The target is Stage V sporulation protein S, a bacterial protein. The binding site covers one face of a helix, a nearby strand and the loop that joins them. The binder is an 87-residue helical minibinder that meets this site with its second and third helices.

Target sequence: MDNEVLKVSGQSSPKLVAGAIASVVRRDGGVSVQAVGAGAVNQAVKAIAIARDYVAPNGIDLVSMPAFFKIDTDDGIKTGIRFFLEPRAPQP

Starting binder sequence: SEEEEEEIEELLEELKKLQEKLQEVKEKIKEMKSSKNKEEMKKEIKKEMKKIQKEFEKLLDEVEHNPELAAIFWRLLLAFFKLQSQV

In silico complex, binder last:
């Protein structure tokens, strides 16, 4: 029901974030990725692309749905992007 | 095989060292938030975390195929990302 939220920064390694995405998706069936700012979004998108390769051998076709989110930070409320990642349903 | 068991134990020790480094960084972040030298400490913590990130990168290919090692690795990596987002 509640998916884990991976917080990505502009300093995050896309390969490592992708590995974490794959691990959580295999465990929970989905994950959310949260990014604030252009650099973080860049790393998140790269990580999502790599994660698709990591989970494809498991028969998982990972899809993402970005949405704007308000995020509480130490500097107040900021607008970020949250990517909702789920397996695409198998096709008949 | 004895060679595989030795390698696994070496990797476990490396993962334990990463866990210790994450705990140290966690404490440094707590100090940073109450410090007069916040920006200087933030810069130092970011530098240390970059080193830790590279250590995770080096271990990824070595641990991902062993379920027990991978579980520990991912748990630590998730903790690392949470800390990284605070800096």
């Amino acid at each position: 029901m509640d998916n884990e939220v991976l917080k990505v920064s502009g300093q995050s390694s896309p390969k490592l974030v992708a590995g974490a995405i794959a691990s959580v998706v295999r465990r929970d069936g989905g994950v959310s990725v949260q990014a604030v700012g252009a650099g973080a979004v860049n790393q998140a998108v790269k990580a999502i692309a790599i994660a698709r390769d990591y989970v494809a051998p498991n028969g998982i076709d990972l899809v993402s749905m970005p949405a704007f989110f308000k995020i509480d930070t130490d500097d107040g409320i900021k607008t970020g992007i949250r990517f909702f990642l789920e397996p695409r349903a198998p096709q008949p | 095989s004895e060679e595989e068991e030795e390698e696994i134990e070496e990797l476990l020790e490396e993962l334990k060292k990463l866990q210790e480094k994450l705990q140290e960084v966690k404490e440094k972040i707590k100090e940073m938030k109450s410090s007069k030298n916040k920006e200087e400490m933030k810069k130092e913590i970011k530098k240390e975390m970059k080193k830790i990130q590279k250590e995770f990168e080096k271990l990824l290919d070595e641990v991902e195929h062993n379920p027990e090692l991978a579980a520990i690795f991912w748990r630590l990596l998730l903790a690392f990302f949470k800390l990284q987002s605070q800096v």

All structures here are computed, and the effect of each replacement is inferred from those models rather than measured. Replacements are always in the binder. Each variant is compared with the parent sequence, meaning the best design up to that point.

## Variant 1: F56Y

Binder Phe56, in helix 2, packs against target Leu16. Is predicted binding worse or better with F56Y?

Result: Neither; it is about unchanged. The variant has no reliable modelled pose, so the fit of the added hydroxyl is unknown. The parent sequence stays.

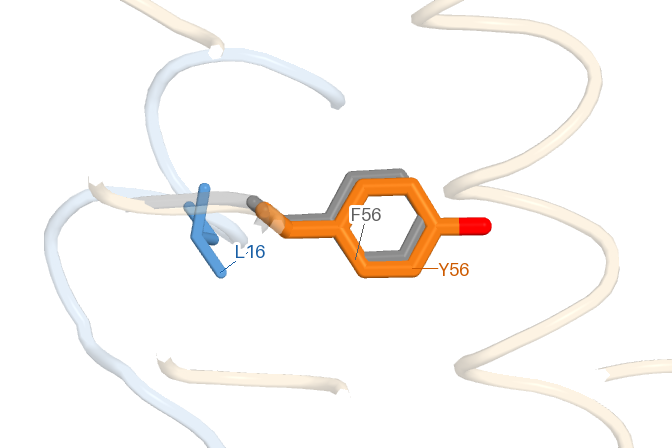
F56Y beside target Leu16, with the old side chain in gray, the new one in orange and the target's residues in blue. The close-ups each come from a single predicted structure, whose polar contacts are dashed; a bond that most other predictions lack is treated as absent in the text.

## Variant 2: L78I + S85D

In binder helix 3, Leu78 touches target Leu6 and Ser85 touches target Lys7. Would L78I + S85D hurt the binder's predicted grip?

Result: Yes, it is expected to weaken binding. The model cannot place this variant with confidence, and neither replacement can be singled out. Both are dropped.

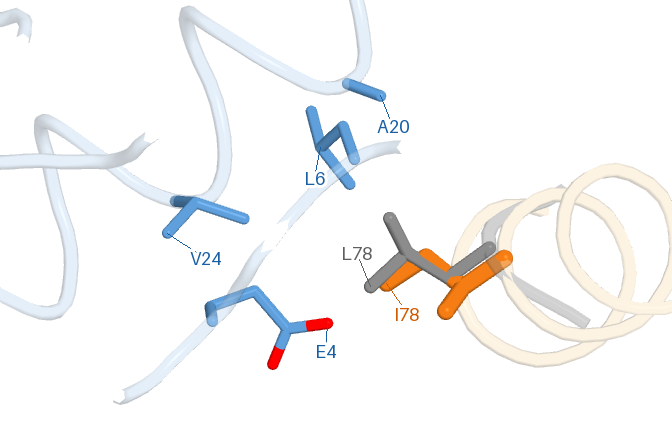
L78I with target Glu4, Leu6, Ala20 and Val24.

## Variant 3: Q84L

Binder Gln84, near the end of helix 3, hydrogen-bonds to Ser12 in the target loop. Is predicted binding preserved with Q84L?

Result: No, it is reduced, and the pose is uncertain. Leucine's side chain cannot form hydrogen bonds, so it probably suits this polar loop poorly. Gln84 stays.

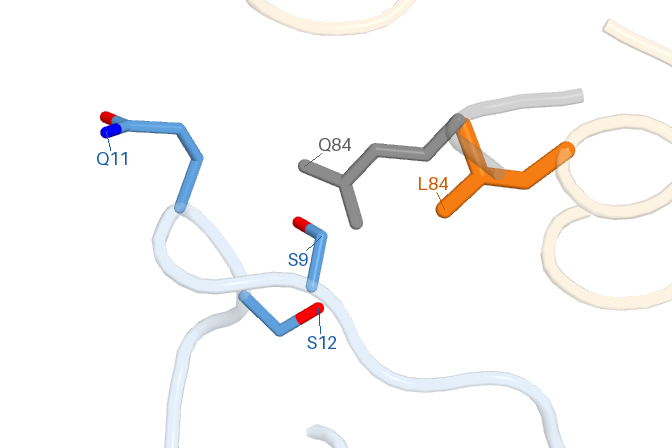
Q84L with target Ser9, Gln11 and Ser12.

## Variant 4: Q53R

From helix 2, binder Gln53 hydrogen-bonds to the backbone of target Gln11 and Ser13 and rests against Ser12 and Ser13. Predicted gain, loss or no change from Q53R?

Result: Loss, with no dependable pose. Arginine is longer and charged, and likely cannot reproduce the fit of glutamine's amide against the loop backbone. Gln53 stays.

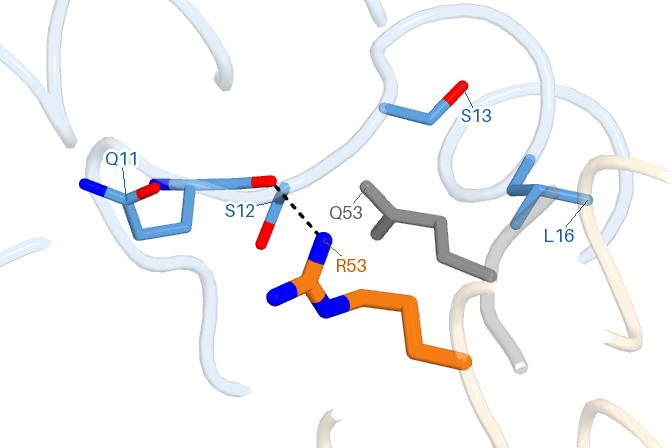
Q53R with target Gln11, Ser12, Ser13 and Leu16.

## Variant 5: F81L

Binder Phe81, in helix 3, lies against Leu16, Val17 and Ala20 of the target helix. Is modelled binding worse or better with F81L?

Result: Much better. Leu81 contacts only target Val17, so extra contacts do not explain the gain. A smaller hydrophobic side chain may let the surrounding binder residues settle more closely onto the target. F81L enters the parent sequence.

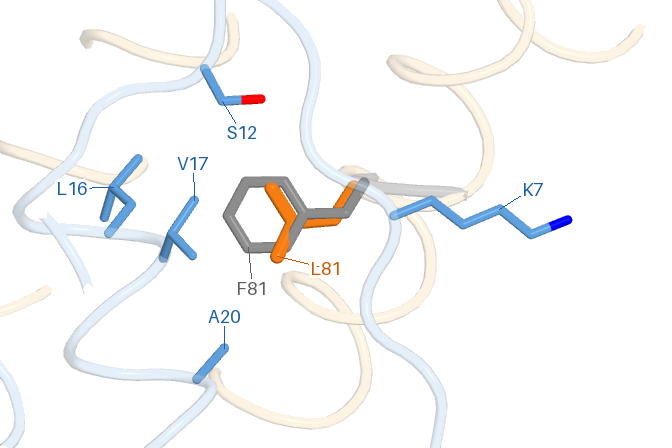
F81L with target Lys7, Ser12, Leu16, Val17 and Ala20.

## Variant 6: F56K + Q84E

Binder Phe56 touches target Leu16, while binder Gln84 contacts and hydrogen-bonds to target Ser12. Would F56K + Q84E hurt the predicted grip?

Result: Yes, severely, and no trustworthy pose emerges. Lysine brings a charge to a hydrophobic contact, and glutamate lacks glutamine's hydrogen-bond donor. Either could be responsible, and neither is kept.

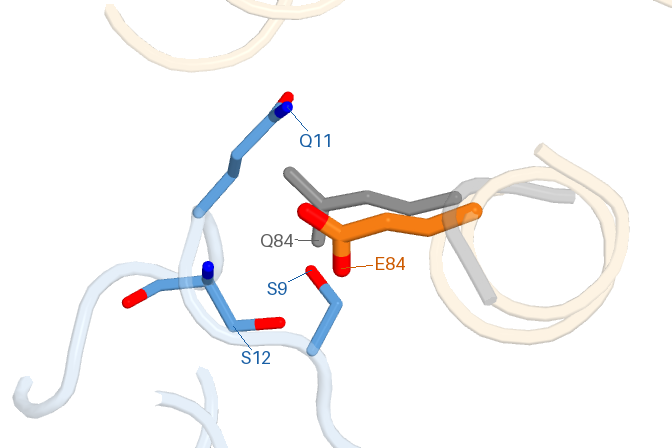
Q84E with target Ser9, Gln11 and Ser12, the variant laid onto the earlier design's pose.

## Variant 7: L81I

Binder Leu81 sits against target Val17. Is predicted binding preserved with its isomer, in L81I?

Result: No, it is greatly reduced, and the binder's placement is unresolved. Isoleucine branches closer to the backbone, which suggests that shape matters here as well as size. Leu81 stays.

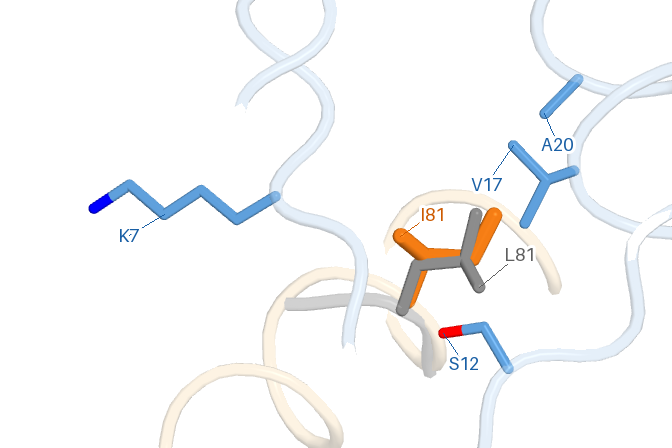
L81I with target Lys7, Ser12, Val17 and Ala20.

## Variant 8: M49L + Q84E

Binder Met49, in helix 2, has no consistent contact with the target, and binder Gln84 hydrogen-bonds to target Ser12. Predicted gain, loss or no change from M49L + Q84E?

Result: A large loss, without a reliable pose. Q84E, shared with variant 6, is the likelier cause, although it is not tested alone. Both replacements are dropped.

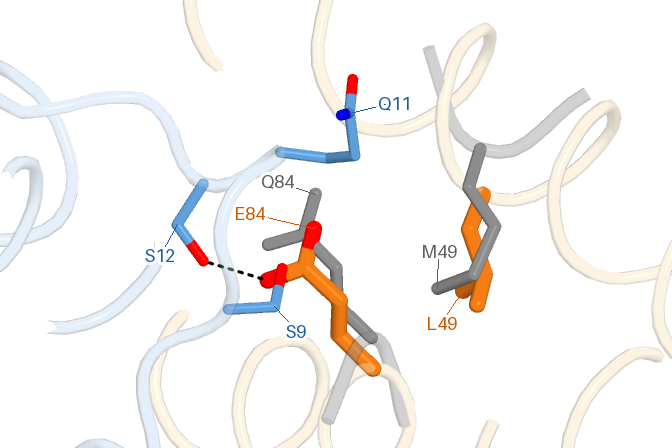
Q84E and M49L with target Ser9, Gln11 and Ser12.

## Variant 9: Q53G

Binder Gln53 holds the backbone of target Gln11 and Ser13, and now touches Leu16 as well as Ser12 and Ser13. Is predicted binding worse or better with Q53G?

Result: Much worse, and the pose is uncertain. Glycine removes the side chain and may also loosen the helix. Together with Q53R, this suggests a need for glutamine's particular fit, and Gln53 remains.

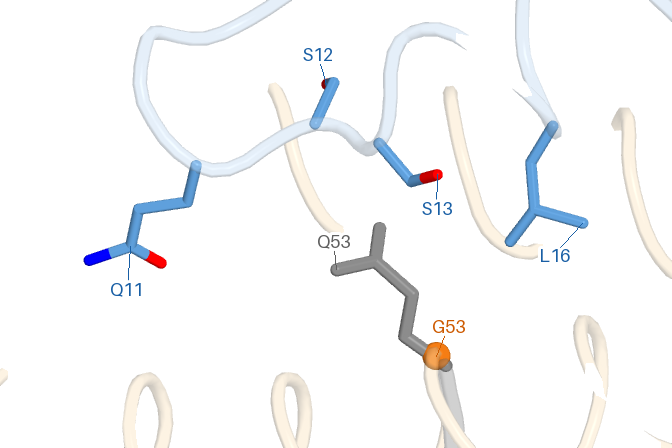
Q53G with target Gln11, Ser12, Ser13 and Leu16.

## Variant 10: E57D

Binder Glu57, in helix 2, hydrogen-bonds to target Ser13 and leans on Leu16. Would E57D hurt the modelled grip?

Result: Yes, greatly, and the model finds no convincing placement. Aspartate keeps the charge but is one carbon shorter, so reach may be the problem. Glu57 stays.

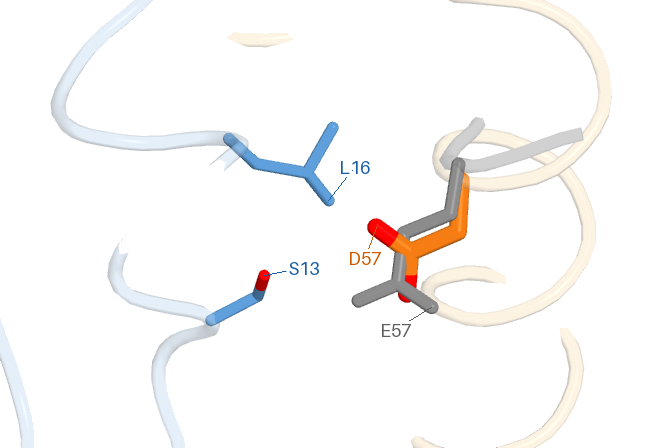
E57D with target Ser13 and Leu16.

## Variant 11: K46H + L77W

Binder Lys46, in helix 2, touches target Gln11, and binder Leu77, in helix 3, touches target Leu16. Is predicted binding preserved with K46H + L77W?

Result: No, it falls sharply, with no dependable pose. Tryptophan could crowd the packing around target Leu16, but its effect cannot be separated from histidine's. Neither is kept.

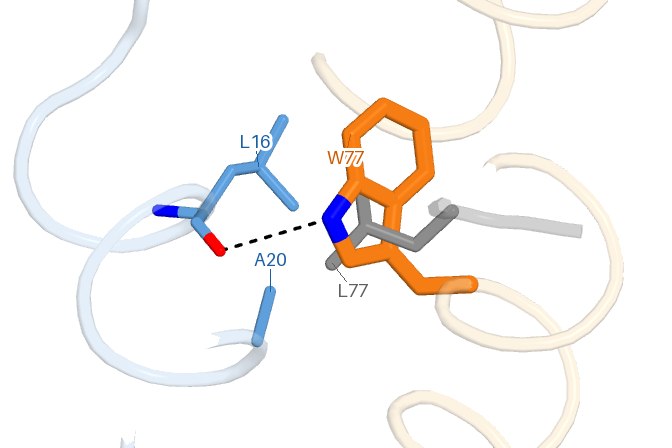
L77W with target Leu16 and Ala20.

## Variant 12: W74Y

Binder Trp74, in helix 3, covers Gly19, Ala20 and Ser23 of the target helix. Predicted gain, loss or no change from W74Y?

Result: A large gain. Tyr74 touches the same residues, so the contacts alone do not explain it. A side chain less bulky than tryptophan may sit more easily on this shallow patch. W74Y joins the parent sequence.

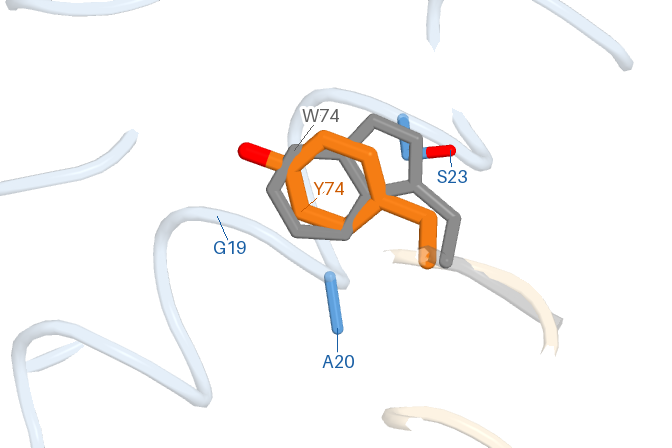
W74Y with target Gly19, Ala20 and Ser23.

## Variant 13: L60V + Q84N

Binder Leu60, in helix 2, touches target Lys15. Binder Gln84 now rests against target Gln11 and Ser12, hydrogen-bonding to Ser12 and to the Gln11 backbone. Is predicted binding worse or better with L60V + Q84N?

Result: Much worse. Val60 shifts to target Leu16, and Asn84 only grazes target Ser9 and Ser12. Binder Gln53 also loses target Leu16, and binder Leu81 loses target Val17. The shorter amide probably cannot anchor the loop, though L60V may contribute. Both are dropped.

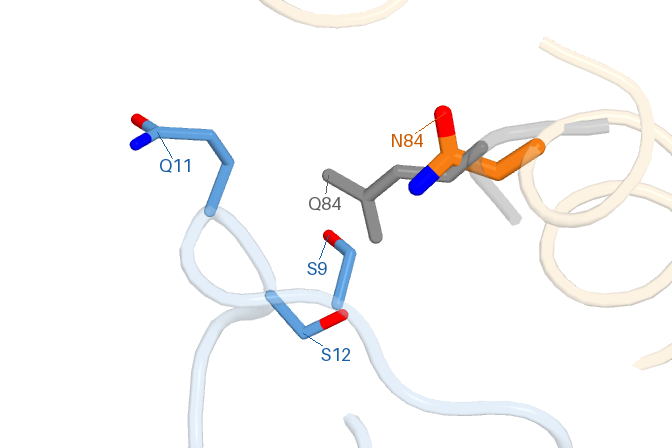
Q84N with target Ser9, Gln11 and Ser12.

## Variant 14: E57D with Tyr74

In the current parent sequence, binder Glu57 hydrogen-bonds to target Ser13 and packs against Ser13 and Leu16. Would E57D hurt the predicted grip in this setting?

Result: Yes, again severely. Asp57 keeps target Leu16 but loses Ser13, and binder Leu77 loses a contact with target Ala20. The shorter side chain appears to disturb packing beyond its own position. Glu57 stays.

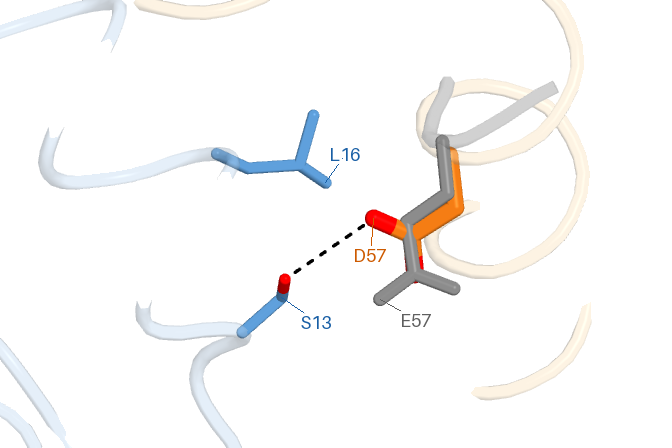
E57D with target Ser13 and Leu16.

## Variant 15: Y74L

Binder Tyr74 lies over target Gly19, Ala20 and Ser23. Is predicted binding preserved with Y74L?

Result: Yes, essentially preserved. Leu74 touches target Ala20, Ser23 and Val24, while binder Leu78 gives up its contact with Val24. Moderate bulk seems to matter more here than a ring or a hydroxyl. With no clear gain, Tyr74 stays.

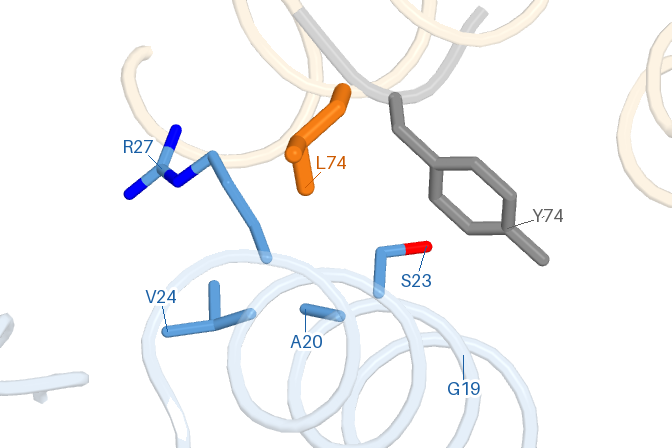
Y74L with target Gly19, Ala20, Ser23, Val24 and Arg27.

## Variant 16: Q84S

Binder Gln84 contacts and hydrogen-bonds to target Gln11 and Ser12. Predicted gain, loss or no change from Q84S?

Result: A large loss. Ser84 makes no lasting contact, and binder Gln53, Tyr74 and Leu81 lose target Leu16, Ala20 and Val17, respectively. Polarity alone seems insufficient: glutamine's length and amide together probably steady the whole interface. Gln84 stays.

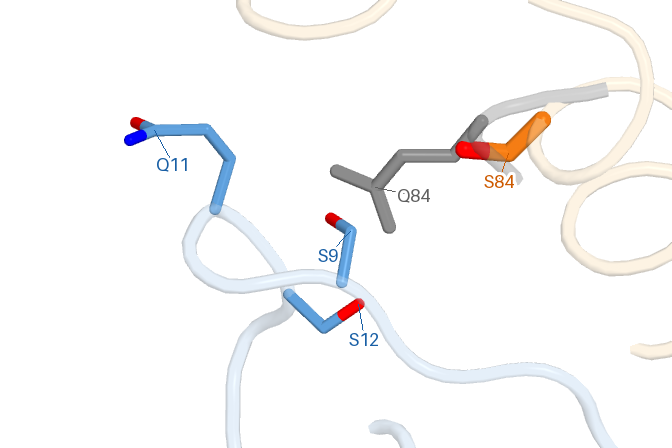
Q84S with target Ser9, Gln11 and Ser12.

## Variant 17: L78I + K82D

In helix 3, binder Leu78 now touches target Val24, and binder Lys82 has no consistent target contact. Is predicted binding worse or better with L78I + K82D?

Result: Better. Ile78 packs against target Glu4 and Leu6, and Asp82 forms a salt bridge with target Lys7. Binder Glu57 stops packing against target Ser13, though its hydrogen bond remains, and binder Leu77 loses target Ala20. Turning a like charge near target Lys7 into an opposite one plausibly helps, but neither replacement is tested alone. Both enter the parent sequence.

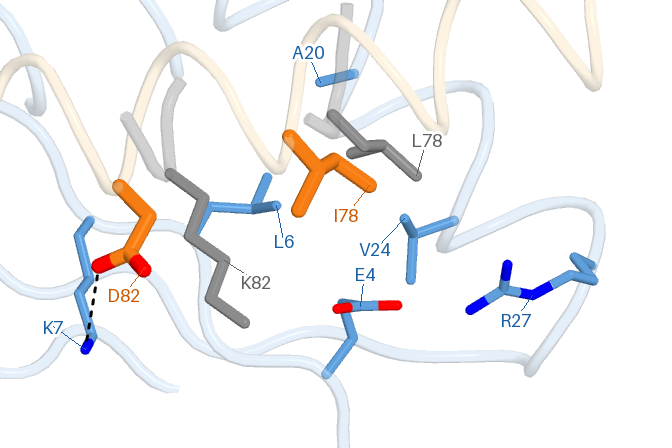
L78I and K82D with target Glu4, Leu6, Lys7, Ala20, Val24 and Arg27.

## Variant 18: E57K

Binder Glu57 hydrogen-bonds to target Ser13 and touches Leu16. Would E57K hurt the predicted grip?

Result: No, modelled binding holds about steady. Lys57 keeps target Leu16 and loses the hydrogen bond. Since aspartate fares badly here, side-chain length seems to matter more than either that bond or the negative charge. Glu57 is retained.

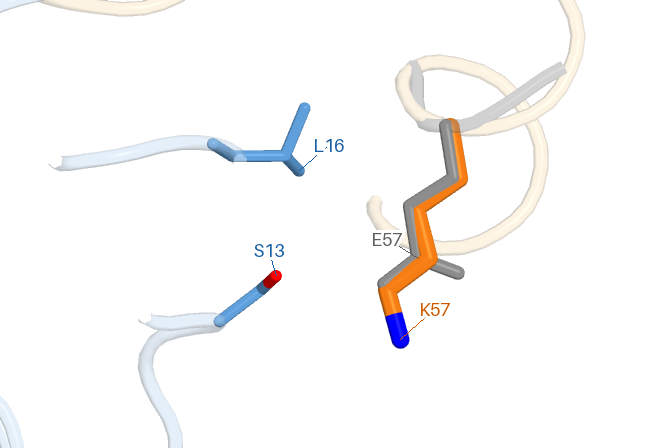
E57K with target Ser13 and Leu16.

## Variant 19: I78Y

Binder Ile78 packs against target Glu4 and Leu6. Is predicted binding preserved with I78Y?

Result: No, it is reduced. Tyr78 keeps those contacts and adds target Ala20 and Val24, but binder Asp82 no longer packs against target Lys7. The larger ring may push helix 3 away from the target strand. Ile78 stays.

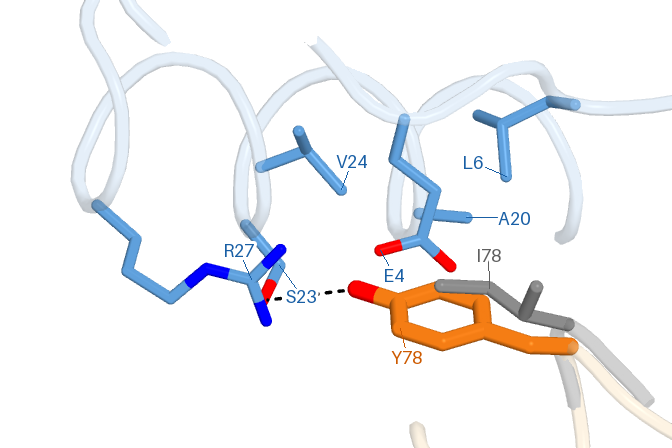
I78Y with target Glu4, Leu6, Ala20, Ser23, Val24 and Arg27.

## What the predictions favor

The best design is variant 17, which carries W74Y + L78I + F81L + K82D. Its interface is modelled with confidence, and its predicted binding is far better than that of the starting design.

Final binder sequence: SEEEEEEIEELLEELKKLQEKLQEVKEKIKEMKSSKNKEEMKKEIKKEMKKIQKEFEKLLDEVEHNPELAAIFYRLLIAFLDLQSQV

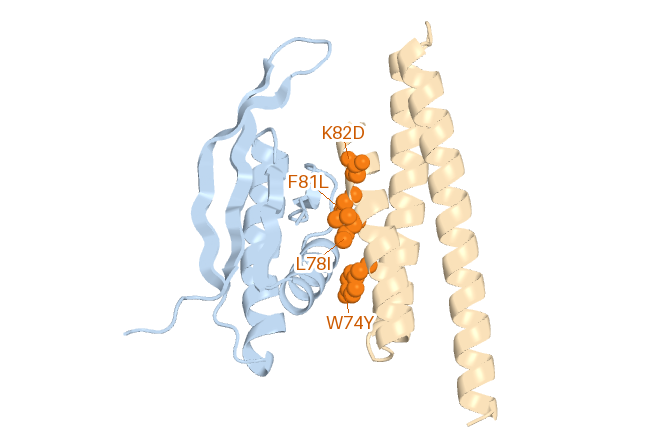
The whole final complex, with the target in pale blue, the binder in pale orange and the side chains that differ from the start as orange spheres.

At the target loop from Gln11 to Ser13, the predictions favor glutamine at binder positions 53 and 84, where long, neutral amides reach the backbone. Every variant that changes either one fares worse.

Along the target helix, they favor hydrophobic side chains of moderate size: leucine at binder position 81 against target Val17, and tyrosine or leucine at position 74 over target Ala20 and Ser23. Binder Phe56 and Leu77 flank target Leu16, as does position 57, which appears to need a long side chain of either charge.

Around the target strand, they favor binder Ile78 and Asp82 as a pair, with isoleucine against target Leu6 and the acid beside target Lys7.

The predictions argue against shortening binder positions 53, 57 and 84, against isoleucine at 81, and against tryptophan at 74, tyrosine at 78 or phenylalanine at 81. On this target, a bulkier side chain can touch more residues and still give weaker predicted binding.